# Walking a nanobody across a bacterial pterin-4-alpha-carbinolamine dehydratase

The target is a putative pterin-4-alpha-carbinolamine dehydratase from bacteria, possibly one domain of a longer protein.

Target sequence: MEKMKELDNNWIFEENSLKRNFMFEDFNEAFDFMQKIAIEAEKINHHPSWSNTYNKLEIILTTHDTGGISELDFKLAKKIDSIFINK

Starting nanobody, with both chains numbered sequentially from 1: QVQLQESGGGLVQAGGSLRLSCAASGTISSIDISGWYRQAPGKEREFVAAILSNGRLLYADSVKGRFTISRDNAKNTVYLQMNSLKPEDTAVYYCAVFIDTEDGNDLDDYWGQGTQVTVSS

Co-folded model of the target and the binder:
């Protein structure tokens, strides 16, 4: 239950977007996480807006064409949470 | 398999109100997200509102203060109360639910067939 509810607890809804911040031990861990996300993003043809500074990563999910949260934003958020938990 | 049935759409004058309902049936596991989307002719489907399993409410900026999402878990039904309706709210409104997959790594999405809301000036 708790694992399956990460979306509910860890993403901030702001500016018609889902936002989550991550912190890692170092740049290599942050970038490895981003590479795993990129694979999933390519599979569904839906990509995050994100910013990385060393061990910090901000991920912002929204669908610009609709000005809001599409089904793909929710699905990608779930996959991102799964990658993070399983690392 | 989840089936969704929307109801409550119709024709209403600007400034009026409508209440949409979405009843879920079938093999229902724990629903993570319930939401409303809408699509006007010639436009992409857009987000309206969502309610998460922990009760957190999300609204598109264009409907904040006018629309209220709620749910009745005993009836597996989600509602959209739409007040102060404007002609630009005219669209087909779709109910959607998102359910965790068995492995917990993905969400399965289920959609209704839509209900027409028409707001005349």
């Amino acid at each position: 239950m708790e694992k399956m509810k990460e979306l509910d607890n860890n993403w901030i809804f702001e500016e018609n977007s889902l936002k989550r911040n991550f912190m890692f031990e170092d740049f290599n861990e942050a970038f490895d996480f981003m590479q795993k996300i990129a694979i999933e993003a390519e599979k569904i043809n839906h990509h995050p807006s994100w910013s990385n500074t060393y061990n910090k990563l901000e991920i912002i999910l929204t669908t610009h064409d609709t000005g809001g949260i599409s089904e793909l934003d929710f699905k990608l958020a779930k996959k991102i949470d799964s990658i993070f938990i399983n690392k | 398999q989840v089936q969704l049935q929307e109801s409550g759409g119709g024709l209403v004058q600007a400034g009026g109100s409508l209440r949409l309902s979405c009843a879920a049936s079938g093999t229902i596991s724990s629903i993570d997200i319930s939401g409303w989307y809408r699509q006007a002719p010639g436009k992409e489907r857009e987000f309206v509102a969502a309610i998460l399993s922990n009760g957190r409410l999300l609204y598109a900026d264009s409907v904040k203060g006018r629309f209220t999402i709620s749910r009745d878990n005993a009836k597996n039904t989600v509602y959209l109360q739409m007040n102060s309706l404007k002609p630009e709210d005219t669209a087909v409104y779709y109910c959607a639910v998102f359910i965790d997959t068995e492995d917990g790594n993905d969400l399965d999405d289920y959609w209704g067939q839509g209900t027409q809301v028409t707001v005349s000036s």

The complexes described here are computer models, and each verdict on binding is a prediction drawn from those models, not a laboratory measurement.

## 1. Alanine 50 to isoleucine, asparagine 105 to aspartate, aspartate 109 to tryptophan

The parent, meaning the best design so far, is at this point the starting nanobody. This variant changes one residue in CDR2 and two in CDR3. In the parent, Ala50 makes only slight contact with the target's Phe74. Asn105 hydrogen-bonds to Ser82 and packs against it, while Asp109 forms a salt bridge with Lys75.

The triple variant is computed to be highly unfavorable, and the parent stands. The model no longer settles on a reliable placement, so no new contacts can be read. Tryptophan 109 has no charge with which to pair Lys75, which may contribute, but the three substitutions arrive together and none can be blamed alone.

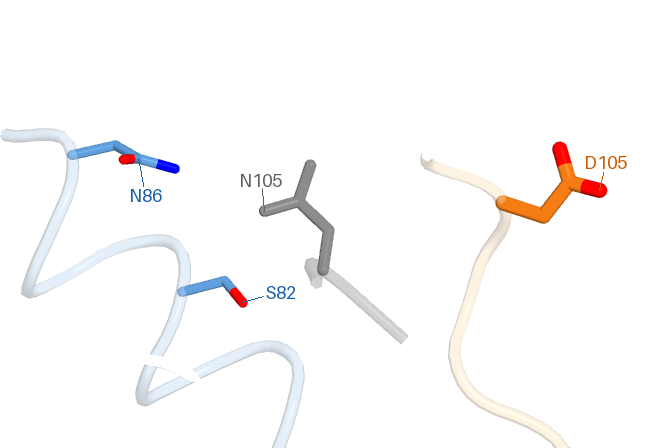
Asparagine 105 to aspartate, with the old side chain in gray, the new one in orange and the target's Ser82 and Asn86 in blue, drawn on the parent's pose. Here and below, any dashes link polar atoms that lie close in one sampled model; the text follows the consensus of the predictions, so the two can differ.

## 2. Serine 53 to glutamate

Ser53 sits in CDR2, where it hydrogen-bonds to the target's Asp8. The substitution exchanges a small polar side chain for a longer, negatively charged one.

The modelled interface is essentially unchanged, and serine is kept. Glu53 loses the hydrogen bond to Asp8 and makes only glancing contact with Lys5. Attraction to the positive lysine may roughly offset repulsion from the negative aspartate, which would fit a neutral result.

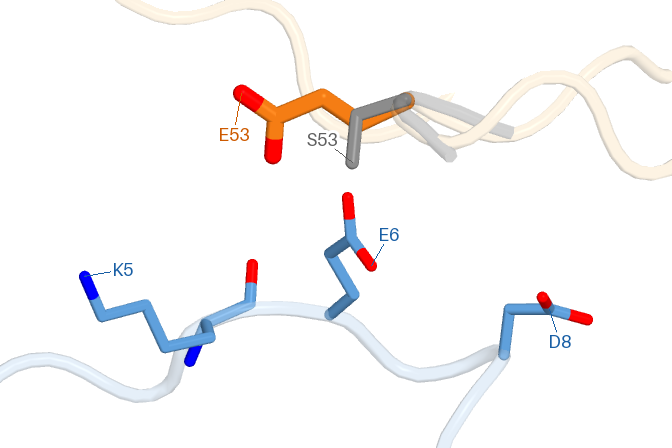
Serine 53 to glutamate, shown with the target's Lys5, Glu6 and Asp8.

## 3. Glycine 104 to leucine

Gly104 lies in CDR3 and has no side chain beyond a hydrogen. In the parent it makes slight contact with the target's Lys78 and Ser82. Leucine adds a bulky hydrophobic group.

This variant is computed to be unfavorable, so glycine stays. The new leucine does find a partner, packing against the target's Met4. The contacts therefore don't explain the decline. They show instead that an added hydrophobic contact does not guarantee a better predicted interface.

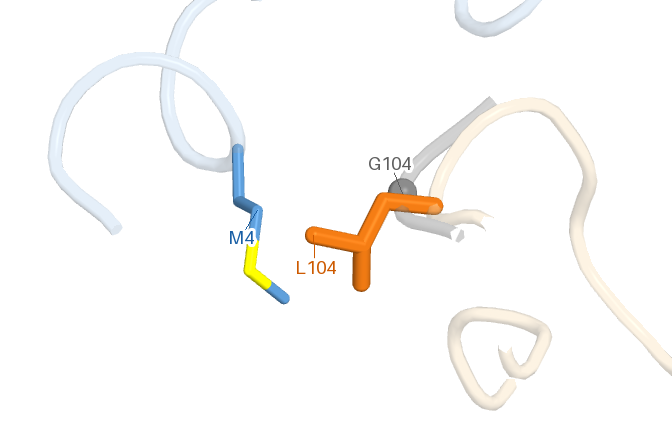
Glycine 104 to leucine, shown with the target's Met4.

## 4. Aspartate 32 to threonine

Asp32, in CDR1, sits close to the target's Asp8, placing two negative charges near each other. Threonine is smaller and uncharged, but still polar.

Here the modelled interface improves, and threonine 32 is carried forward into a new parent. Thr32 hydrogen-bonds to the target's Lys5, and the binder's Asp100, in CDR3, gains a salt bridge with that same lysine. The likely reason is relief of the repulsion between the binder's Asp32 and the target's Asp8. Because this is a single substitution, the gain can be assigned to it.

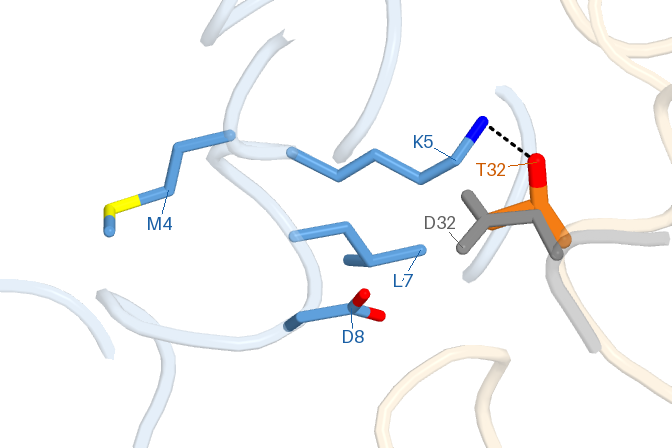
Aspartate 32 to threonine, shown with the target's Met4, Lys5, Leu7 and Asp8.

## 5. Arginine 56 to glutamine

With Thr32 in place, attention moves to CDR2. The side chain of Arg56 hydrogen-bonds to the target's backbone at Asp8 and Trp11. Glutamine remains polar but is shorter and carries no charge.

The change is computed to be unfavorable, and the parent keeps its arginine. Gln56 only grazes Asp8 and Phe13. Elsewhere, Ser53 stops packing against Lys5 and the binder's Asp100 loses its salt bridge with Lys5, though it now packs against Met4. The shorter side chain probably cannot replace arginine's hydrogen bonds.

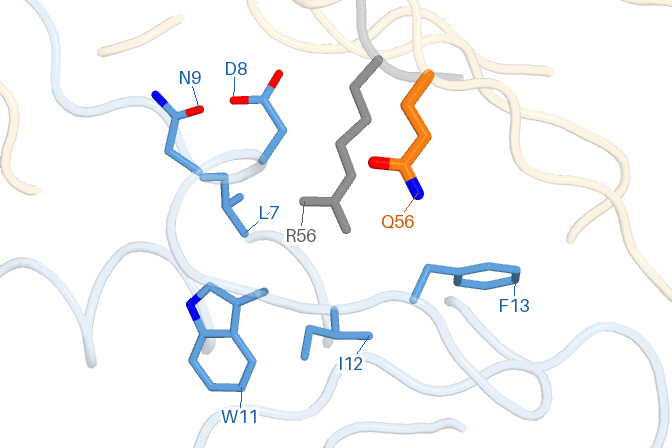
Arginine 56 to glutamine, shown with the target's Leu7, Asp8, Asn9, Trp11, Ile12 and Phe13.

## 6. Leucine 52 to arginine, leucine 57 to isoleucine, leucine 58 to alanine

All three substitutions fall in CDR2. Leu52 packs against the target's Asp8, Leu57 has no lasting contact with the target, and Leu58 packs against Phe13 and Phe74.

Against the parent, the modelled interface deteriorates severely, and none of the three is kept. No dependable arrangement of the two proteins emerges, so the fate of each side chain is unknown. Alanine 58 offers much less hydrophobic surface to the two phenylalanines, a plausible cost, but the test does not separate it from the other changes.

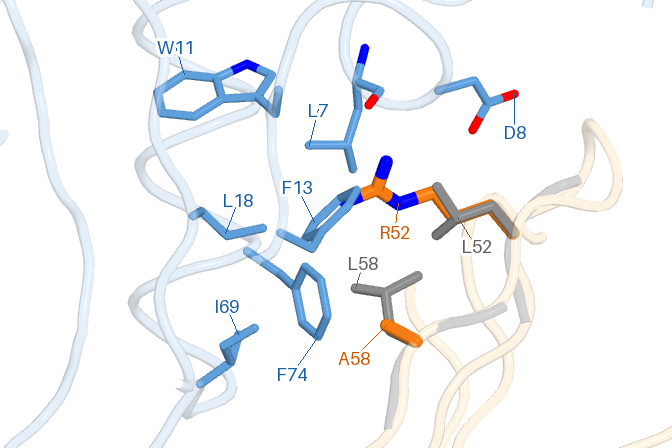
Leucine 52 to arginine and leucine 58 to alanine, shown with the target's Leu7, Asp8, Trp11, Phe13, Leu18, Ile69 and Phe74 on the parent's pose.

## 7. Threonine 32 to aspartate, leucine 52 to phenylalanine, phenylalanine 98 to tryptophan

This variant returns position 32 to its original aspartate and enlarges two hydrophobic side chains. In the parent, Thr32 hydrogen-bonds to the target's Lys5, Leu52 packs against Asp8, and Phe98, in CDR3, packs against Glu71 and Phe74.

The combination is computed to be far less favorable than the parent, which remains in use. Some contacts actually grow: Phe52 reaches Asp8, Phe13 and Phe74, and the binder's Asn54 hydrogen-bonds to Asp8. Trp98 keeps the partners of Phe98. Asp32, however, makes only slight contact with Lys3. Ile33 no longer packs against Leu7, and Ser53 and Arg56 lose hydrogen bonds at Asp8. Restoring a negative charge near Asp8 may be part of the cost, in keeping with trial 4, but the three effects cannot be separated.

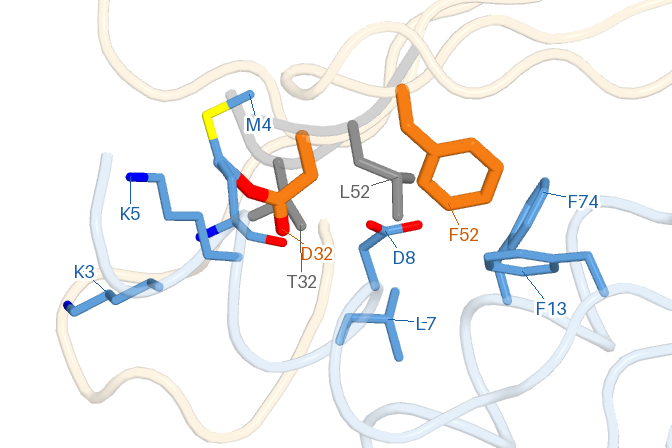
Leucine 52 to phenylalanine and threonine 32 to aspartate, shown with the target's Lys3, Met4, Lys5, Leu7, Asp8, Phe13 and Phe74.

## 8. Aspartate 109 to leucine

Asp109 returns, this time by itself. In the parent this CDR3 residue packs against the target's Lys75 and forms a salt bridge with it. Leucine is similar in size but hydrophobic.

The modelled interface deteriorates sharply, so aspartate stays. The model gives no trustworthy placement from which to read new contacts. Leucine cannot form a salt bridge, and losing the charge pair with Lys75 is the likely reason. As a single substitution, this is clearer evidence for Asp109 than the triple variant in trial 1.

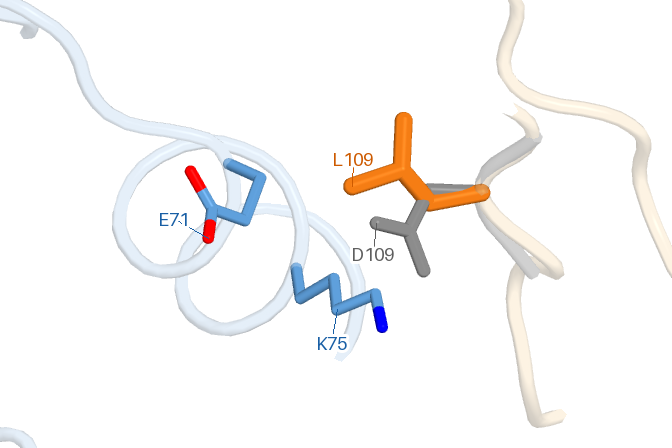
Aspartate 109 to leucine, shown with the target's Glu71 and Lys75 on the parent's pose.

## 9. Tyrosine 59 to tryptophan, asparagine 105 to arginine, leucine 107 to asparagine

Tyr59, in CDR2, barely reaches the target's Asn16. In CDR3, Asn105 packs against Ser82 and hydrogen-bonds to it through its own backbone, while Leu107 packs against Phe74, Lys75 and Lys78.

This variant is computed to be strongly unfavorable, leaving the parent unchanged. Its binding arrangement is too uncertain for contacts to be assigned. Asparagine 107 would present a polar group to Phe74 where leucine offered a hydrophobic one, which may hurt. The other two substitutions could matter as much.

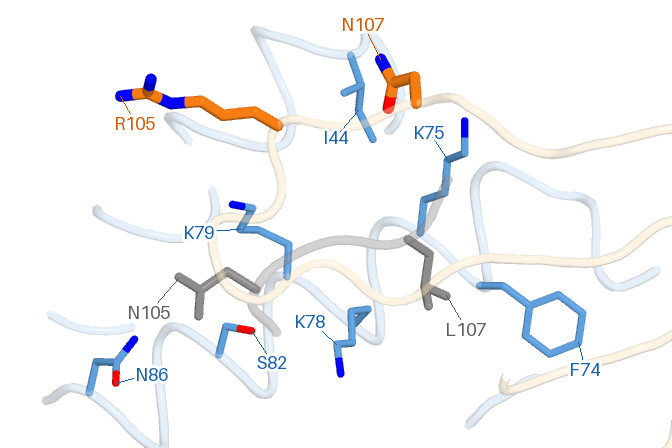
Asparagine 105 to arginine and leucine 107 to asparagine, shown with the target's Ile44, Phe74, Lys75, Lys78, Lys79, Ser82 and Asn86 on the parent's pose.

## 10. Serine 53 to tyrosine, arginine 56 to glutamate, leucine 107 to methionine

Two CDR2 substitutions join one in CDR3. Ser53 packs against the target's Lys5 and hydrogen-bonds to Asp8. The side chain of Arg56 hydrogen-bonds to the backbone of Asp8 and Trp11, and Leu107 packs against Phe74, Lys75 and Lys78.

Once more the modelled interface is much worse than the parent's, and all three changes are dropped. The prediction does not fix the binder in a credible position. Glutamate 56 reverses arginine's charge near the negative Asp8, so repulsion is a reasonable suspect, though not an isolated one.

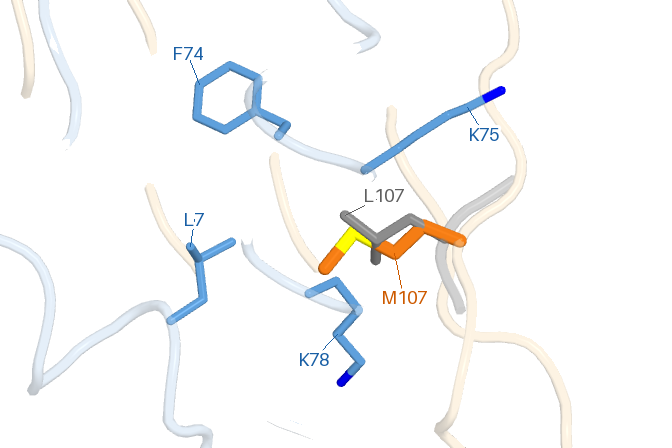
Leucine 107 to methionine, shown with the target's Leu7, Phe74, Lys75 and Lys78 on the parent's pose.

## 11. Arginine 56 to phenylalanine

Position 56 is now tested alone with an aromatic side chain. The arginine it replaces hydrogen-bonds to the target's backbone at Asp8 and Trp11.

Phenylalanine is computed to be unfavorable here, and the parent retains Arg56. The new side chain finds no lasting contact. As with glutamine in trial 5, Ser53 loses its packing against Lys5 and the binder's Asp100 loses its salt bridge with that lysine. Phenylalanine's side chain cannot form arginine's hydrogen bonds, which probably accounts for much of the loss.

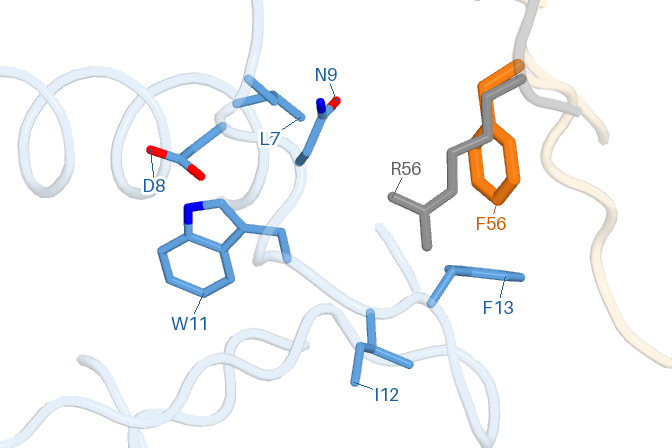
Arginine 56 to phenylalanine, shown with the target's Leu7, Asp8, Asn9, Trp11, Ile12 and Phe13.

## 12. Leucine 52 to arginine, arginine 56 to glutamine, asparagine 105 to aspartate

This variant places an arginine at position 52 while removing the one at 56, and adds a negative charge in CDR3. In the parent, Leu52 packs against the target's Asp8, Arg56 hydrogen-bonds to the backbone of Asp8 and Trp11, and Asn105 contacts Ser82 by packing and through a backbone hydrogen bond.

The modelled interface improves, and all three substitutions join Thr32 in the new parent. The side chain of Arg52 hydrogen-bonds to the target's backbone at Leu7, Asp8 and Trp11. Gln56 and Asp105 make only slight contacts. Thr32 now packs against Glu6, Ser53 exchanges its Asp8 hydrogen bond for one to Glu6, and the binder's Phe47 gains a backbone-to-backbone hydrogen bond with Thr66. Arg52 appears to take over the role of Arg56, which may be why glutamine is tolerated here but not in trial 5. The contribution of Asp105 remains unresolved.

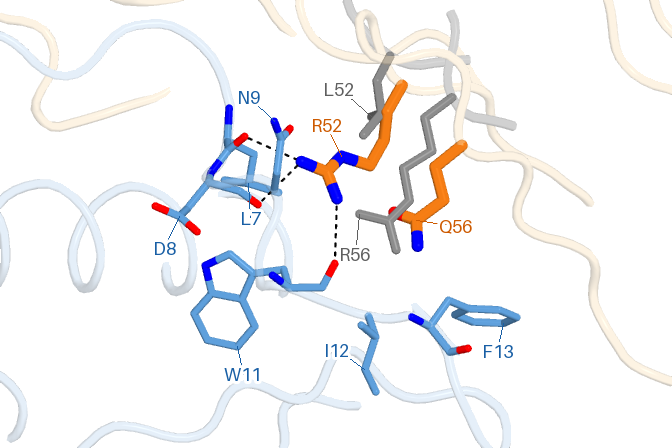
Leucine 52 to arginine and arginine 56 to glutamine, shown with the target's Leu7, Asp8, Asn9, Trp11, Ile12 and Phe13.

## 13. Isoleucine 33 to leucine, arginine 52 to glutamate, aspartate 100 to serine

Each CDR contributes one substitution. In the new parent, Ile33 packs against the target's Leu7 and Phe74. Arg52 hydrogen-bonds to the backbone of Leu7, Asp8 and Trp11. Asp100 hydrogen-bonds to the backbone of Glu6 and forms a salt bridge with Lys78.

The set is computed to be highly unfavorable, so the parent is unaltered. With no reliable pose, the new contacts remain unknown. Serine 100 cannot form the salt bridge with Lys78, and glutamate 52 puts a negative charge near Asp8. Either could contribute, but the variant does not say which dominates.

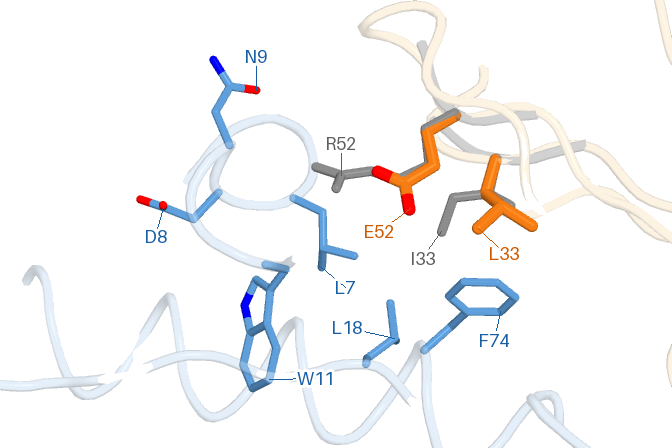
Arginine 52 to glutamate and isoleucine 33 to leucine, shown with the target's Leu7, Asp8, Asn9, Trp11, Leu18 and Phe74 on the parent's pose.

## 14. Isoleucine 33 to glutamine, alanine 50 to aspartate, glycine 104 to glutamate

Ile33 packs against the target's Leu7 and Phe74, and Ala50 lightly touches Phe74. Gly104 makes slight contact with Met4, Lys78 and Ser82. The substitutions introduce one polar and two negatively charged side chains.

The modelled interface falls far below the parent's, and nothing is carried forward. The two proteins are not placed together with any certainty. Putting polar or charged groups beside Leu7 and Phe74 is a poor chemical match and may explain part of the loss, but the substitutions cannot be ranked against one another.

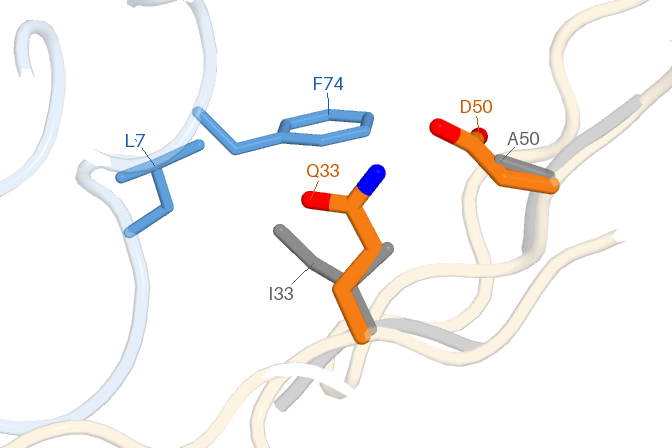
Isoleucine 33 to glutamine and alanine 50 to aspartate, shown with the target's Leu7 and Phe74 on the parent's pose.

## 15. Leucine 58 to aspartate

Leu58, in CDR2, packs against the target's Phe13 and Phe74. Here it changes alone, from a hydrophobic side chain to a negatively charged one of similar size.

By itself, this substitution is computed to be severely unfavorable, and leucine remains. The model loses any well-defined binding arrangement. A charged group is a poor partner for two phenylalanines, so the loss of hydrophobic packing is the likely cause.

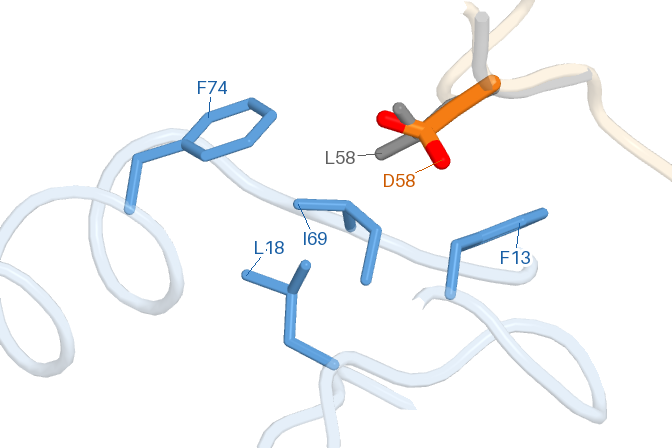
Leucine 58 to aspartate, shown with the target's Phe13, Leu18, Ile69 and Phe74 on the parent's pose.

## 16. Phenylalanine 98 to tryptophan, glycine 104 to asparagine, aspartate 105 to glutamine

All three positions lie in CDR3. Phe98 packs against the target's Glu71 and Phe74. Gly104 makes slight contact with Met4, Lys78 and Ser82, and Asp105 only brushes Lys78, Lys79 and Ser82.

The modelled interface deteriorates drastically, and the parent keeps its CDR3. No new contacts can be assigned with confidence. The parent's contacts don't identify a culprit: tryptophan 98 kept its partners in trial 7, and the other two positions touch the target only lightly.

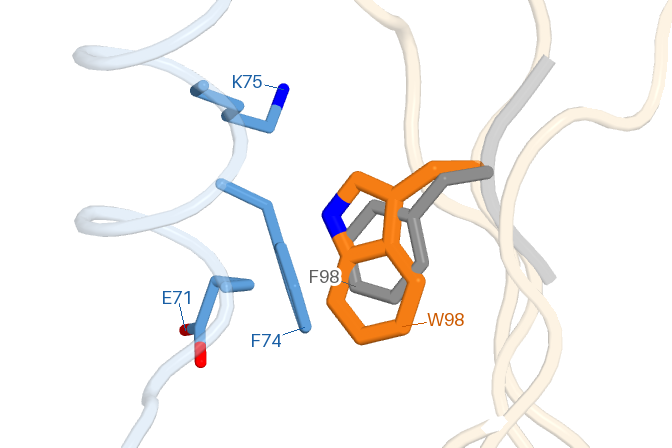
Phenylalanine 98 to tryptophan, shown with the target's Glu71, Phe74 and Lys75 on the parent's pose.

## 17. Aspartate 100 to asparagine, glycine 104 to glutamine, aspartate 105 to glutamate

CDR3 changes again at three positions. Asp100 hydrogen-bonds to the backbone of the target's Glu6 and forms a salt bridge with Lys78. Gly104 and Asp105 make only slight contacts, both near Lys78 and Ser82.

Relative to the parent, this variant is computed to be far less favorable, and it is set aside. Its placement on the target is unresolved. Asparagine 100 is close to aspartate in size but lacks the charge needed for the salt bridge, a likely contributor alongside two untested partners.

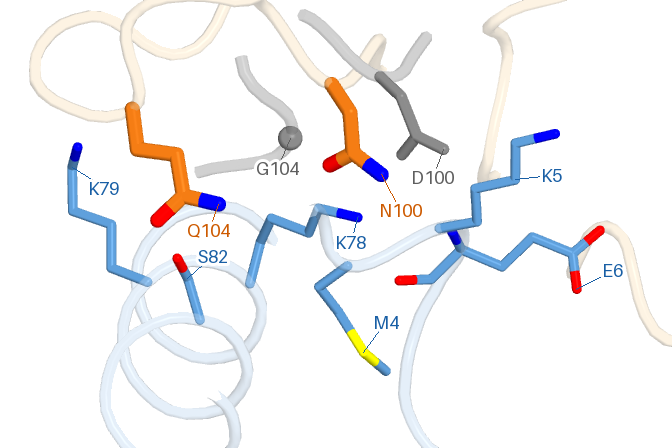
Aspartate 100 to asparagine and glycine 104 to glutamine, shown with the target's Met4, Lys5, Glu6, Lys78, Lys79 and Ser82 on the parent's pose.

## The design that remains

The overall best is the variant from trial 12. It differs from the starting nanobody by threonine 32, arginine 52, glutamine 56 and aspartate 105, and it is computed to be far more favorable than that start. Confidence in its modelled interface is moderate.

Final nanobody sequence: QVQLQESGGGLVQAGGSLRLSCAASGTISSITISGWYRQAPGKEREFVAAIRSNGQLLYADSVKGRFTISRDNAKNTVYLQMNSLKPEDTAVYYCAVFIDTEDGDDLDDYWGQGTQVTVSS

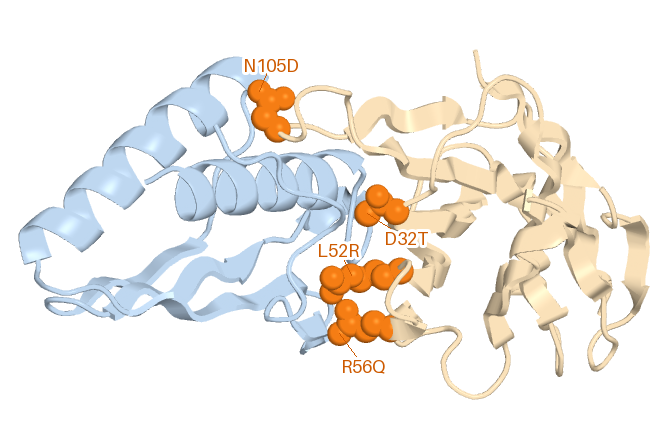
The whole final complex, with the target in pale blue, the binder in pale orange and the side chains that differ from the start as orange spheres.

## What this target wants from a binder

The predictions favor a binder that matches two kinds of surface. Around the target's Leu7, Phe13 and Phe74, they favor hydrophobic side chains. Leu58 has the clearest support, since aspartate there is severely unfavorable on its own. Ile33, Phe98 and Leu107 make similar contacts, but their replacements were tested only in combinations, so their individual importance is less certain.

Along the target's lysines, the predictions favor negative charge. Asp109, paired with Lys75, is the best supported: leucine alone costs a great deal. Asp100, paired with Lys78, looks valuable too, though its substitutions always came with others. In the final model, Asp106 pairs with Lys79 and the framework's Arg45 pairs with Glu71. Neither was varied, so both are sensible to keep rather than proven essential.

Near the target's Asp8, the predictions disfavor a negative charge at position 32 and favor neutral, polar threonine. They also favor one arginine in CDR2 that can hydrogen-bond to the target's backbone around Asp8 and Trp11. Position 56 serves when position 52 is leucine, and position 52 appears to serve when position 56 is glutamine. Position 53 is more forgiving, as glutamate there changes little.

Finally, glycine is the safest choice at position 104. Leucine alone is unfavorable despite gaining a contact, and larger polar residues appear only in failed combinations. Aspartate at 105 is compatible with the best design, but its own effect is unknown. The broad lesson is to match charge and polarity first, and not to assume that a larger side chain or an extra contact will improve the predicted interface.